Tuning a nanobody against NlpE from Capnocytophaga

The target is the copper resistance protein NlpE from Capnocytophaga, possibly just one domain of it, and the binder is a 126-residue nanobody.

Target sequence: MKKILLASVALVLASCGDKAPYEGTYEGTFPCADCDGINVNLTIGKDTYTSEEVMNELTDEDNGKVSYDAQNKVLTLTSEKENGKIQQYQVKEDGSIVFLDEGKEITGTLASYYILKKK

Starting nanobody: QVQLVESGGGLVQAGGSLRLSCAVSGRTLRYPTTGWFRQAPGKEREFVAGISWSGRNTYVADSAKGRFTISRDNAKNSVYLQMDSLKPEDTALYYCAAGGNVVGENVGLLSLWDYWGQGTQVTVSS

Modelled complex:
């Protein structure tokens, strides 16, 4: 008696074509000690990102690789320009991402500065 | 890219003084806040003092207040930590660090400091 389980075939057919939930362009303003803020524009693709940070009139551009922990909803950005500098973000239910310090969200009066909103 | 080179560590008796120096080079205007951290064996790296590029904003950890003074000389691309009234508890490897979005209450968050030196040892004997 031949038993063929087709459950795995249905999973493959259900997963085609869609963007990952974290893909998009994000904006925010990081704190700045000697200025009004560091304007951040971060575009996250499936496997790569680009970013622009503007402090006063100085623009810093970065790019690198994205990995995503779907279970914990944590993005890891590894810079190709900054010698492997790593940044992590928690993907929130409202679509925003929140910068993580050693796996934890920043608290206190500056916490809102580390939230990047999806455009 | 920012490079940081510490110097001025050494052995000193309790009650003594040391002056640490951090030579900062590279894209310093993009990473304008410089700080000092320390790490004793078996302990977490902890913030000691920090200074903004303009020098108008300084931060000193409670354990160092009244004893340590941070300053900078941008013409020499250097940041200094004057350490007075040293205690055996100050024994640690002292690191210089630079960050772009580090201010006041978040100075202790290591992930906000983008570049680090190799450290200079301070040993305070009783």
């Amino acid at each position: 008696m031949k038993k063929i389980l087709l459950a795995s075939v249905a999973l493959v057919l259900a997963s085609c074509g869609d963007k990952a939930p974290y893909e998009g362009t994000y904006e925010g303003t990081f704190p700045c000690a000697d200025c009004d803020g560091i304007n951040v524009n971060l575009t996250i693709g499936k496997d790569t990102y680009t970013s622009e940070e503007v402090m006063n009139e100085l623009t810093d551009e970065d790019n690198g690789k994205v990995s995503y922990d779907a279970q914990n909803k944590v993005l890891t950005l590894t810079s190709e320009k900054e010698n492997g500098k790593i940044q992590q973000y928690q993907v929130k239910e409202d679509g925003s991402i929140v910068f993580l310090d050693e796996g934890k969200e920043i608290t206190g009066t500056l916490a809102s500065y580390y939230i990047l909103k999806k455009k | 890219q920012v490079q940081l080179v510490e110097s001025g560590g050494g052995l000193v008796q309790a009650g003594g003084s040391l002056r640490l120096s951090c030579a900062v080079s590279g894209r310093t205007l993009r990473y304008p806040t410089t700080g000092w951290f320390r790490q004793a064996p078996g302990k977490e790296r902890e913030f000691v003092a920090g200074i903004s590029w303009s020098g108008r904003n300084t931060y000193v950890a409670d354990s160092a207040k009244g004893r340590f003074t941070i300053s900078r000389d941008n013409a020499k691309n250097s940041v200094y930590l004057q350490m007075d009234s040293l205690k055996p508890e100050d024994t640690a490897l002292y690191y210089c660090a630079a960050g772009g979005n580090v201010v006041g209450e978040n100075v202790g968050l290591l992930s906000l400091w983008d570049y680090w030196g190799q450290g200079t040892q301070v040993t305070v004997s009783s």

The site spans target strands carrying Phe30, Glu53, Met55, Leu58, Asp60, Lys85 and Phe99, loops that include Pro31 to Cys35 and Asp101, and the helical residues Leu110 and Tyr114. All three of the nanobody's binding loops, CDR1, CDR2 and CDR3, reach it. Numbering runs sequentially along each chain and follows no antibody scheme.

All structures and binding outcomes here are computed, and none has been tested by experiment. A script picks the mutations, making each candidate from the best design so far, which we call the template.

We begin with Glu105Ile, which is expected to weaken the complex greatly. In CDR3, Glu105 hydrogen bonds to the side chain of target Thr109 and the backbone of target Thr109 and Leu110, while resting against both. Isoleucine cannot make those bonds, which may be why the candidate has no reliable binding pose.

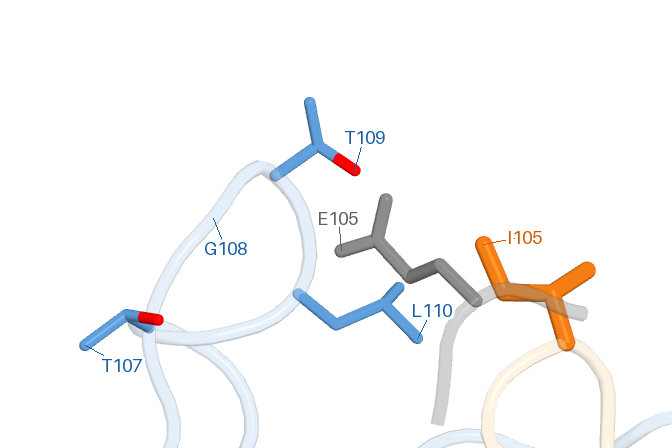
Glu105Ile beside target Thr109 and Leu110, with the old side chain in gray, the new one in orange and the target's residues in blue. The close-ups each come from a single predicted structure, whose polar contacts are dashed; the text goes by what most predictions agree on, which may be fewer bonds.

Relative to the template, Gly100Val/Leu112Phe sharply weakens the predicted association. In CDR3, Gly100 only grazes target Pro31 and Ile38, while Leu112 nestles against target Phe99, Ile106 and Tyr114. Both replacements add bulk, and the model cannot place the nanobody confidently. Crowding is plausible, but we cannot assign it to either mutation.

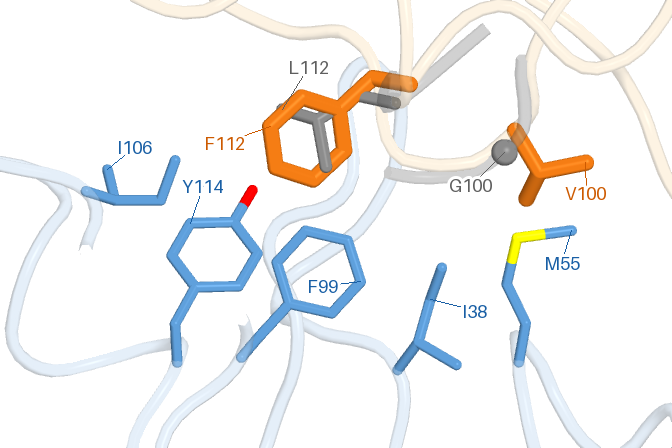
Gly100Val/Leu112Phe with target Ile38, Met55, Phe99, Ile106 and Tyr114.

For Asn57Val, we'd expect weaker binding than the template's. This CDR2 asparagine hydrogen bonds to target Asp34 and the backbone of target Ala33, whereas valine merely brushes them. Binder Leu29 gains contact with target Leu58, but some CDR3 packing slips away. Losing a polar partner for the aspartate probably contributes to the decline.

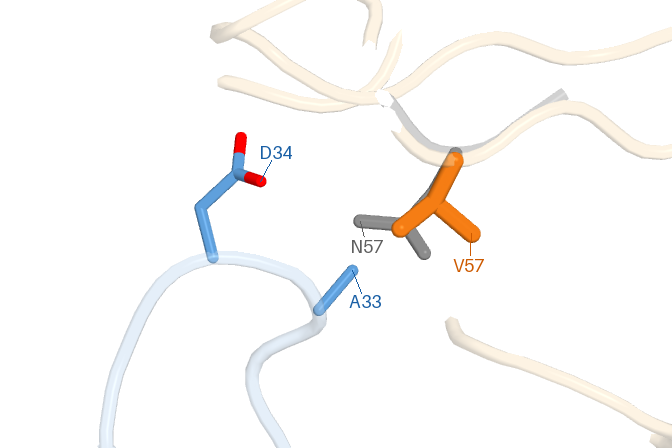
Asn57Val next to target Ala33 and Asp34.

With Arg30His, the modeled association seems to improve. Arg30 in CDR1 forms salt bridges with target Glu53 and Asp60. Histidine gives these up, staying against Asp60 and adding contact with target Leu58, while binder Leu112 loses its packing on target Ile106. A compact ring may suit this partly nonpolar spot, though the contacts do not fully explain the gain. This candidate becomes the template.

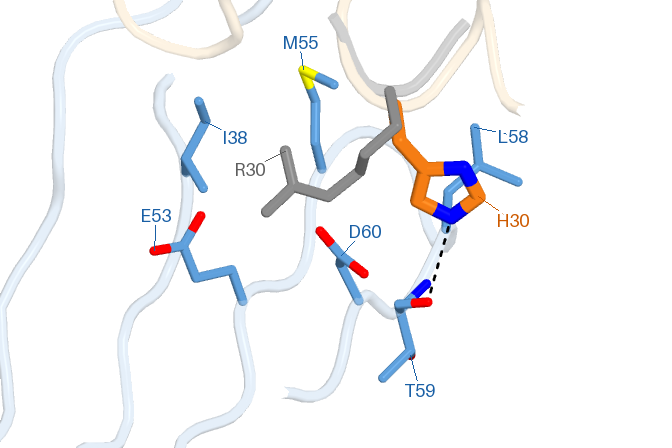
Arg30His among target Glu53, Met55, Leu58 and Asp60.

Our model suggests that Tyr31Phe/Ser111Thr severely hinders recognition of the target, leaving no dependable pose. Phenylalanine lacks the hydroxyl with which Tyr31, in CDR1, bonds to target Glu82. Threonine keeps a hydroxyl but adds a methyl group where Ser111, in CDR3, lies against target Phe99 and bonds to target Asp101 through both side chain and backbone. Either change could be responsible.

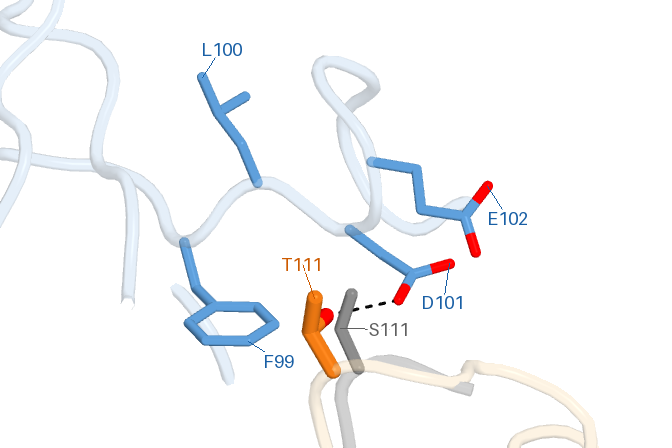
Ser111Thr with target Phe99, Leu100, Asp101 and Glu102.

Predicted binding under Trp53His/Val103Gln is impaired. Position 53 in CDR2 keeps its backbone hydrogen bond to target Asp34. Val103 in CDR3 fits against target Pro31, Cys32, Ala33 and Leu110, while glutamine packs only on Pro31 and Ala33 and bonds to the backbone of Cys32. Trading nonpolar contact for a hydrogen bond may be unfavorable here, but the loss of the tryptophan could also matter.

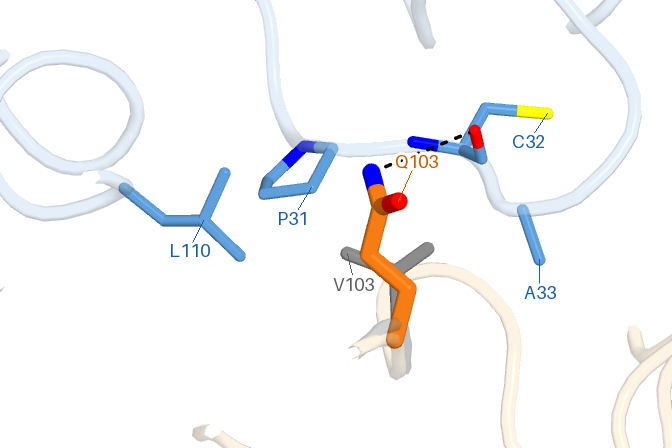
Val103Gln against target Pro31, Cys32, Ala33 and Leu110.

Val103Ser/Leu110Asn is expected to weaken the complex considerably, and its placement is uncertain. Both mutations make CDR3 more polar. Serine offers less surface to the nonpolar patch that valine covers, whereas the binder's Leu110 has only glancing contact with target Asp101 and Glu102. That makes position 103 the likelier cause, although the pair cannot settle it.

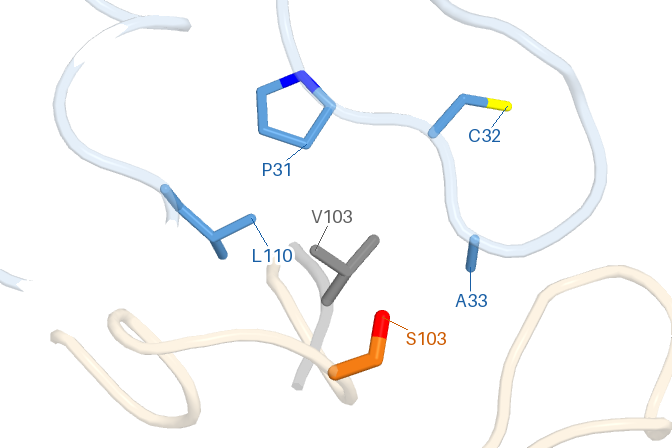
Val103Ser, laid onto the template's pose, near target Pro31, Cys32, Ala33 and Leu110.

Relative to the template, Leu29Arg leaves the predicted association about the same. Leu29 in CDR1 leans on target Leu58, and arginine scarcely reaches that residue. This contact appears dispensable, but the new charge brings no clear benefit, so the template keeps its leucine.

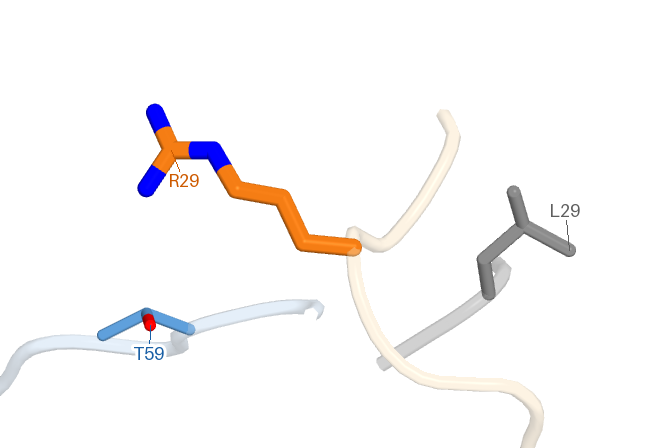
Leu29Arg near target Thr59, with the old binder laid onto the new pose.

For Val103Gly, we'd expect far weaker binding. Glycine removes the side chain that covers target Pro31, Cys32, Ala33 and Leu110, and no convincing pose emerges. This time position 103 changes alone, so the valine itself matters in the model, probably by filling the patch and perhaps by restraining the loop.

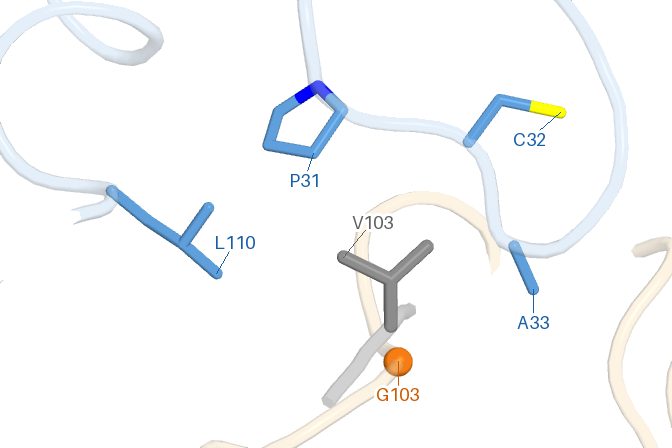
Val103Gly with target Pro31, Cys32, Ala33 and Leu110.

With Leu109Glu, the computed association seems to deteriorate badly, and the nanobody finds no settled position. Leu109 in CDR3 rests on target Asp101 and Ile106. Glutamate would put a negative charge beside both an aspartate and a hydrocarbon side chain, a likely mismatch with each.

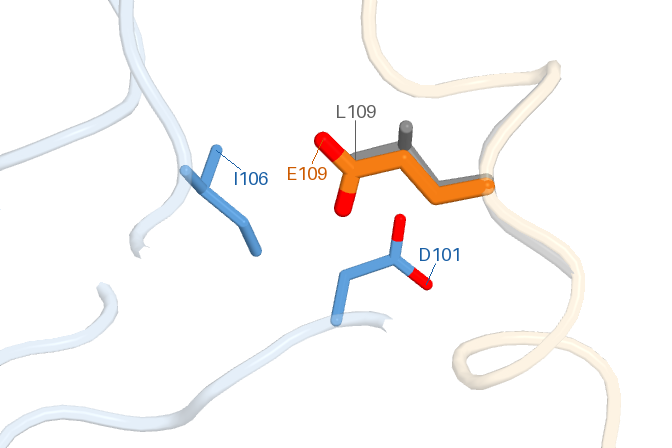
Leu109Glu, laid onto the template's pose, beside target Asp101 and Ile106.

Our model suggests that Tyr31Arg/Ser52His greatly hinders recognition. In the template, Tyr31 hydrogen bonds to target Glu82, and Ser52 in CDR2 to target Asp34. Arginine and histidine can both partner acidic residues in principle, yet this candidate yields no trustworthy pose. Their shapes may fit poorly, but the two effects cannot be separated.

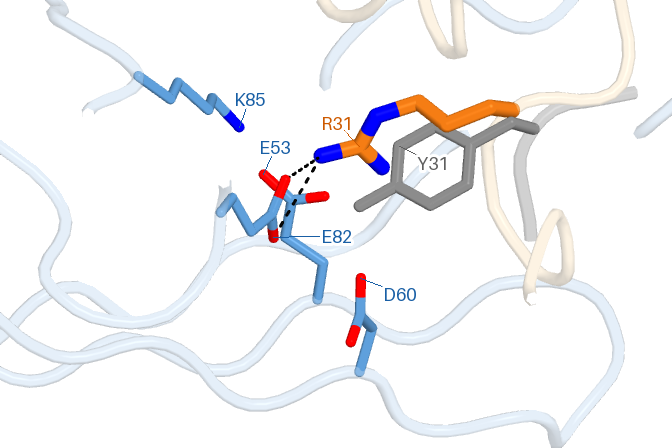
Tyr31Arg with target Glu53, Asp60, Glu82 and Lys85.

Predicted binding under Glu105Leu is heavily impaired, with no well-defined pose. Like isoleucine, leucine could offer nonpolar surface to target Thr109 and Leu110 but cannot replace glutamate's hydrogen bonds. Two differently branched side chains now give the same result, which points to the missing carboxylate as the cause.

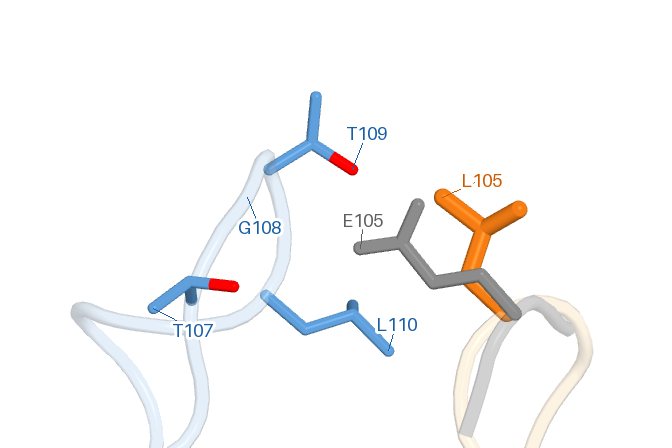
Glu105Leu beside target Thr107, Gly108, Thr109 and Leu110.

Val103Ile is expected to weaken the complex. Isoleucine touches the same target residues as valine, namely Pro31, Cys32, Ala33 and Leu110. Elsewhere, binder Leu112 regains packing on target Ile106, and binder Asp114 gains it on target Lys85. These contacts do not explain the decline, though the patch may simply fit valine's size best.

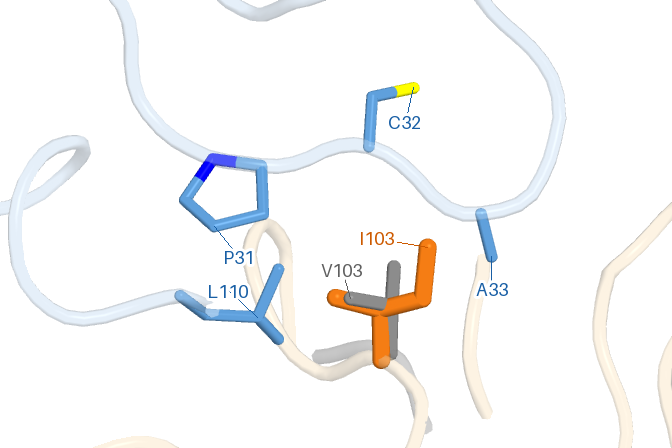
Val103Ile against target Pro31, Cys32, Ala33 and Leu110.

Relative to the template, Val103Ile/Glu105Leu weakens the predicted association by a wide margin. It enlarges the side chain facing target Pro31 to Ala33 and removes the hydrogen bonds to target Thr109 and Leu110. The pose is unresolved, as with Glu105Leu alone, so there is no sign that one mutation compensates for the other.

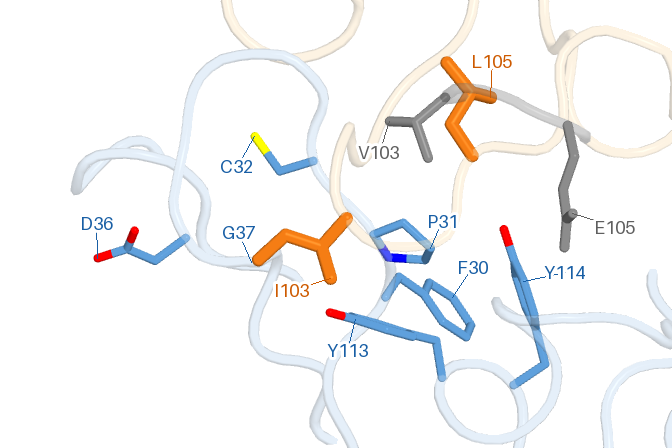
Val103Ile/Glu105Leu, laid onto the template's pose, with target Phe30, Pro31, Cys32, Tyr113 and Tyr114.

For Asn101Leu, we'd expect much weaker binding. Asn101 in CDR3 lies against target Phe30 and Pro31, and its backbone bonds to target Tyr114. Leucine keeps that bond and the Phe30 contact but exchanges Pro31 for target Phe99. So modest a shift does not readily account for the large drop, although a bulky nonpolar group may sit awkwardly in this part of the loop.

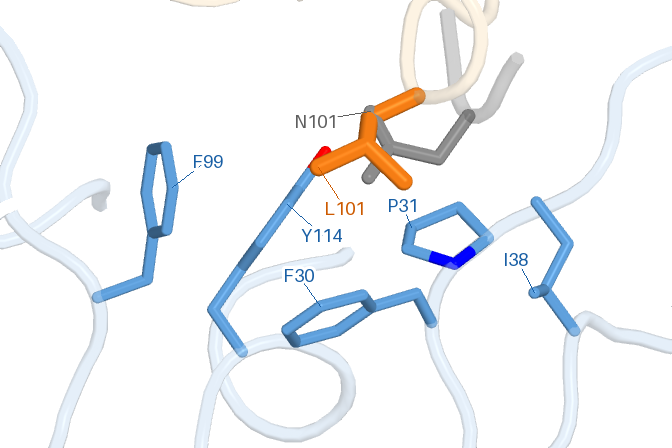
Asn101Leu among target Phe30, Pro31, Phe99 and Tyr114.

With Ser52Thr, the modeled association seems to deteriorate sharply. Threonine retains serine's hydrogen bond to target Asp34 and also presses against that residue. However, binder Trp53 loses its backbone bond to Asp34, binder Glu105 its packing on target Thr109, and binder Asn106 its packing on target Leu110. The extra methyl group appears to push a close-fitting arrangement out of place.

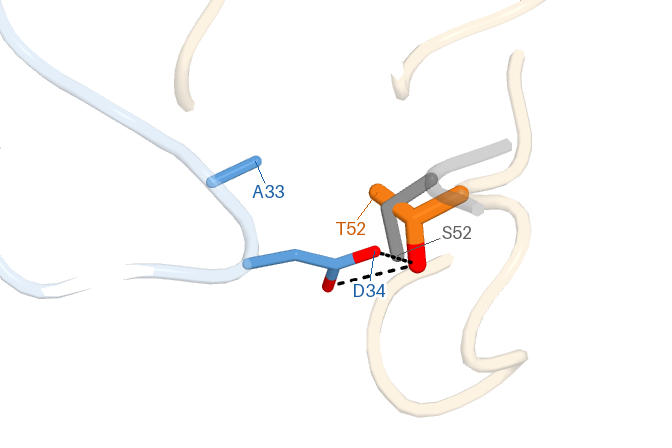
Ser52Thr next to target Ala33 and Asp34.

Our model suggests that Gly100Arg enhances recognition. Where glycine hardly touches target Pro31, Ile38 and Met55, arginine extends to form salt bridges with target Glu53 and Asp60, the pair that binder Arg30 once engaged. Binder His30 also gains a hydrogen bond to Asp60, and binder Gln1 one to the backbone of target Lys81. A long, positive side chain probably suits the position because it can reach these acids. This candidate becomes the template.

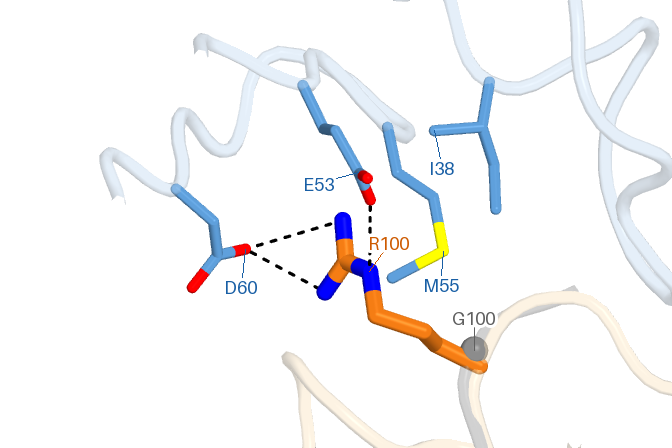
Gly100Arg with target Ile38, Glu53, Met55 and Asp60.

Predicted binding under Pro32Arg/Asn101Gly is improved, and both mutations are kept. Locally this is surprising. In CDR1, Arg32 gives up proline's contact with target Met55 and sits near the like charge of target Lys85. Gly101 retains the backbone bond to target Tyr114 but loses asparagine's side-chain bond to it and the packing on target Phe30 and Pro31. Binder Gln1 and His30 also lose their new hydrogen bonds. Meanwhile, binder Tyr31 settles against target Cys32, Asp34 and Cys35. The gain may come from letting the loops rearrange, but neither mutation can be credited alone.

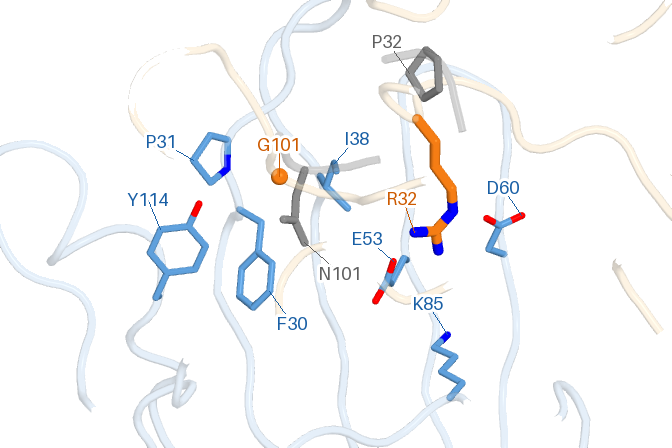
Pro32Arg/Asn101Gly among target Phe30, Pro31, Glu53, Asp60, Lys85 and Tyr114.

The best design overall is Arg30His/Pro32Arg/Gly100Arg/Asn101Gly. It has a confidently modeled interface and is predicted to bind far better than the starting nanobody.

Final nanobody: QVQLVESGGGLVQAGGSLRLSCAVSGRTLHYRTTGWFRQAPGKEREFVAGISWSGRNTYVADSAKGRFTISRDNAKNSVYLQMDSLKPEDTALYYCAAGRGVVGENVGLLSLWDYWGQGTQVTVSS

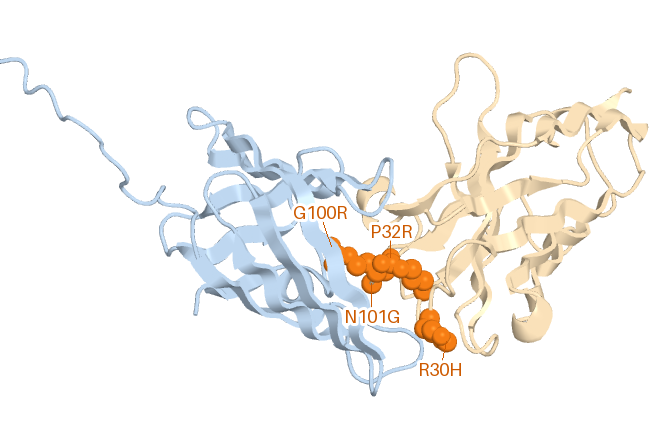
The whole final complex, with the target in pale blue, the binder in pale orange and the side chains that differ from the start as orange spheres.

What does this target want from a binder? The predictions favor a closely fitted CDR3, with valine at 103 against target Pro31 to Ala33, glutamate at 105 bonding to target Thr109, and leucine at 109 on target Asp101 and Ile106. The binder's Ser111 bonds to target Asp101, and its Leu112 covers target Phe99 and Tyr114, though these two were only changed alongside other residues. In CDR2, the predictions favor small polar partners for target Asp34, especially serine at 52, with asparagine preferred over valine at 57.

They also favor arginine at 100, which in the final model forms a salt bridge with target Glu53, hydrogen bonds to target Gln87 and rests on target Phe30. Histidine at 30 sits against target Leu58, and Arg32 and Gly101 are supported as a pair. With that pair in place, binder Tyr31 lies across target Cys32, Asp34, Cys35, Met55 and Leu58 and bonds to target Asn56.

On the binder, the predictions argue against nonpolar replacements at 105, a negative charge at 109, leucine at 101, extra bulk at 52, and either shrinking or enlarging valine at 103. At the last two positions, even one added carbon lowers predicted binding while the residue's own contacts survive.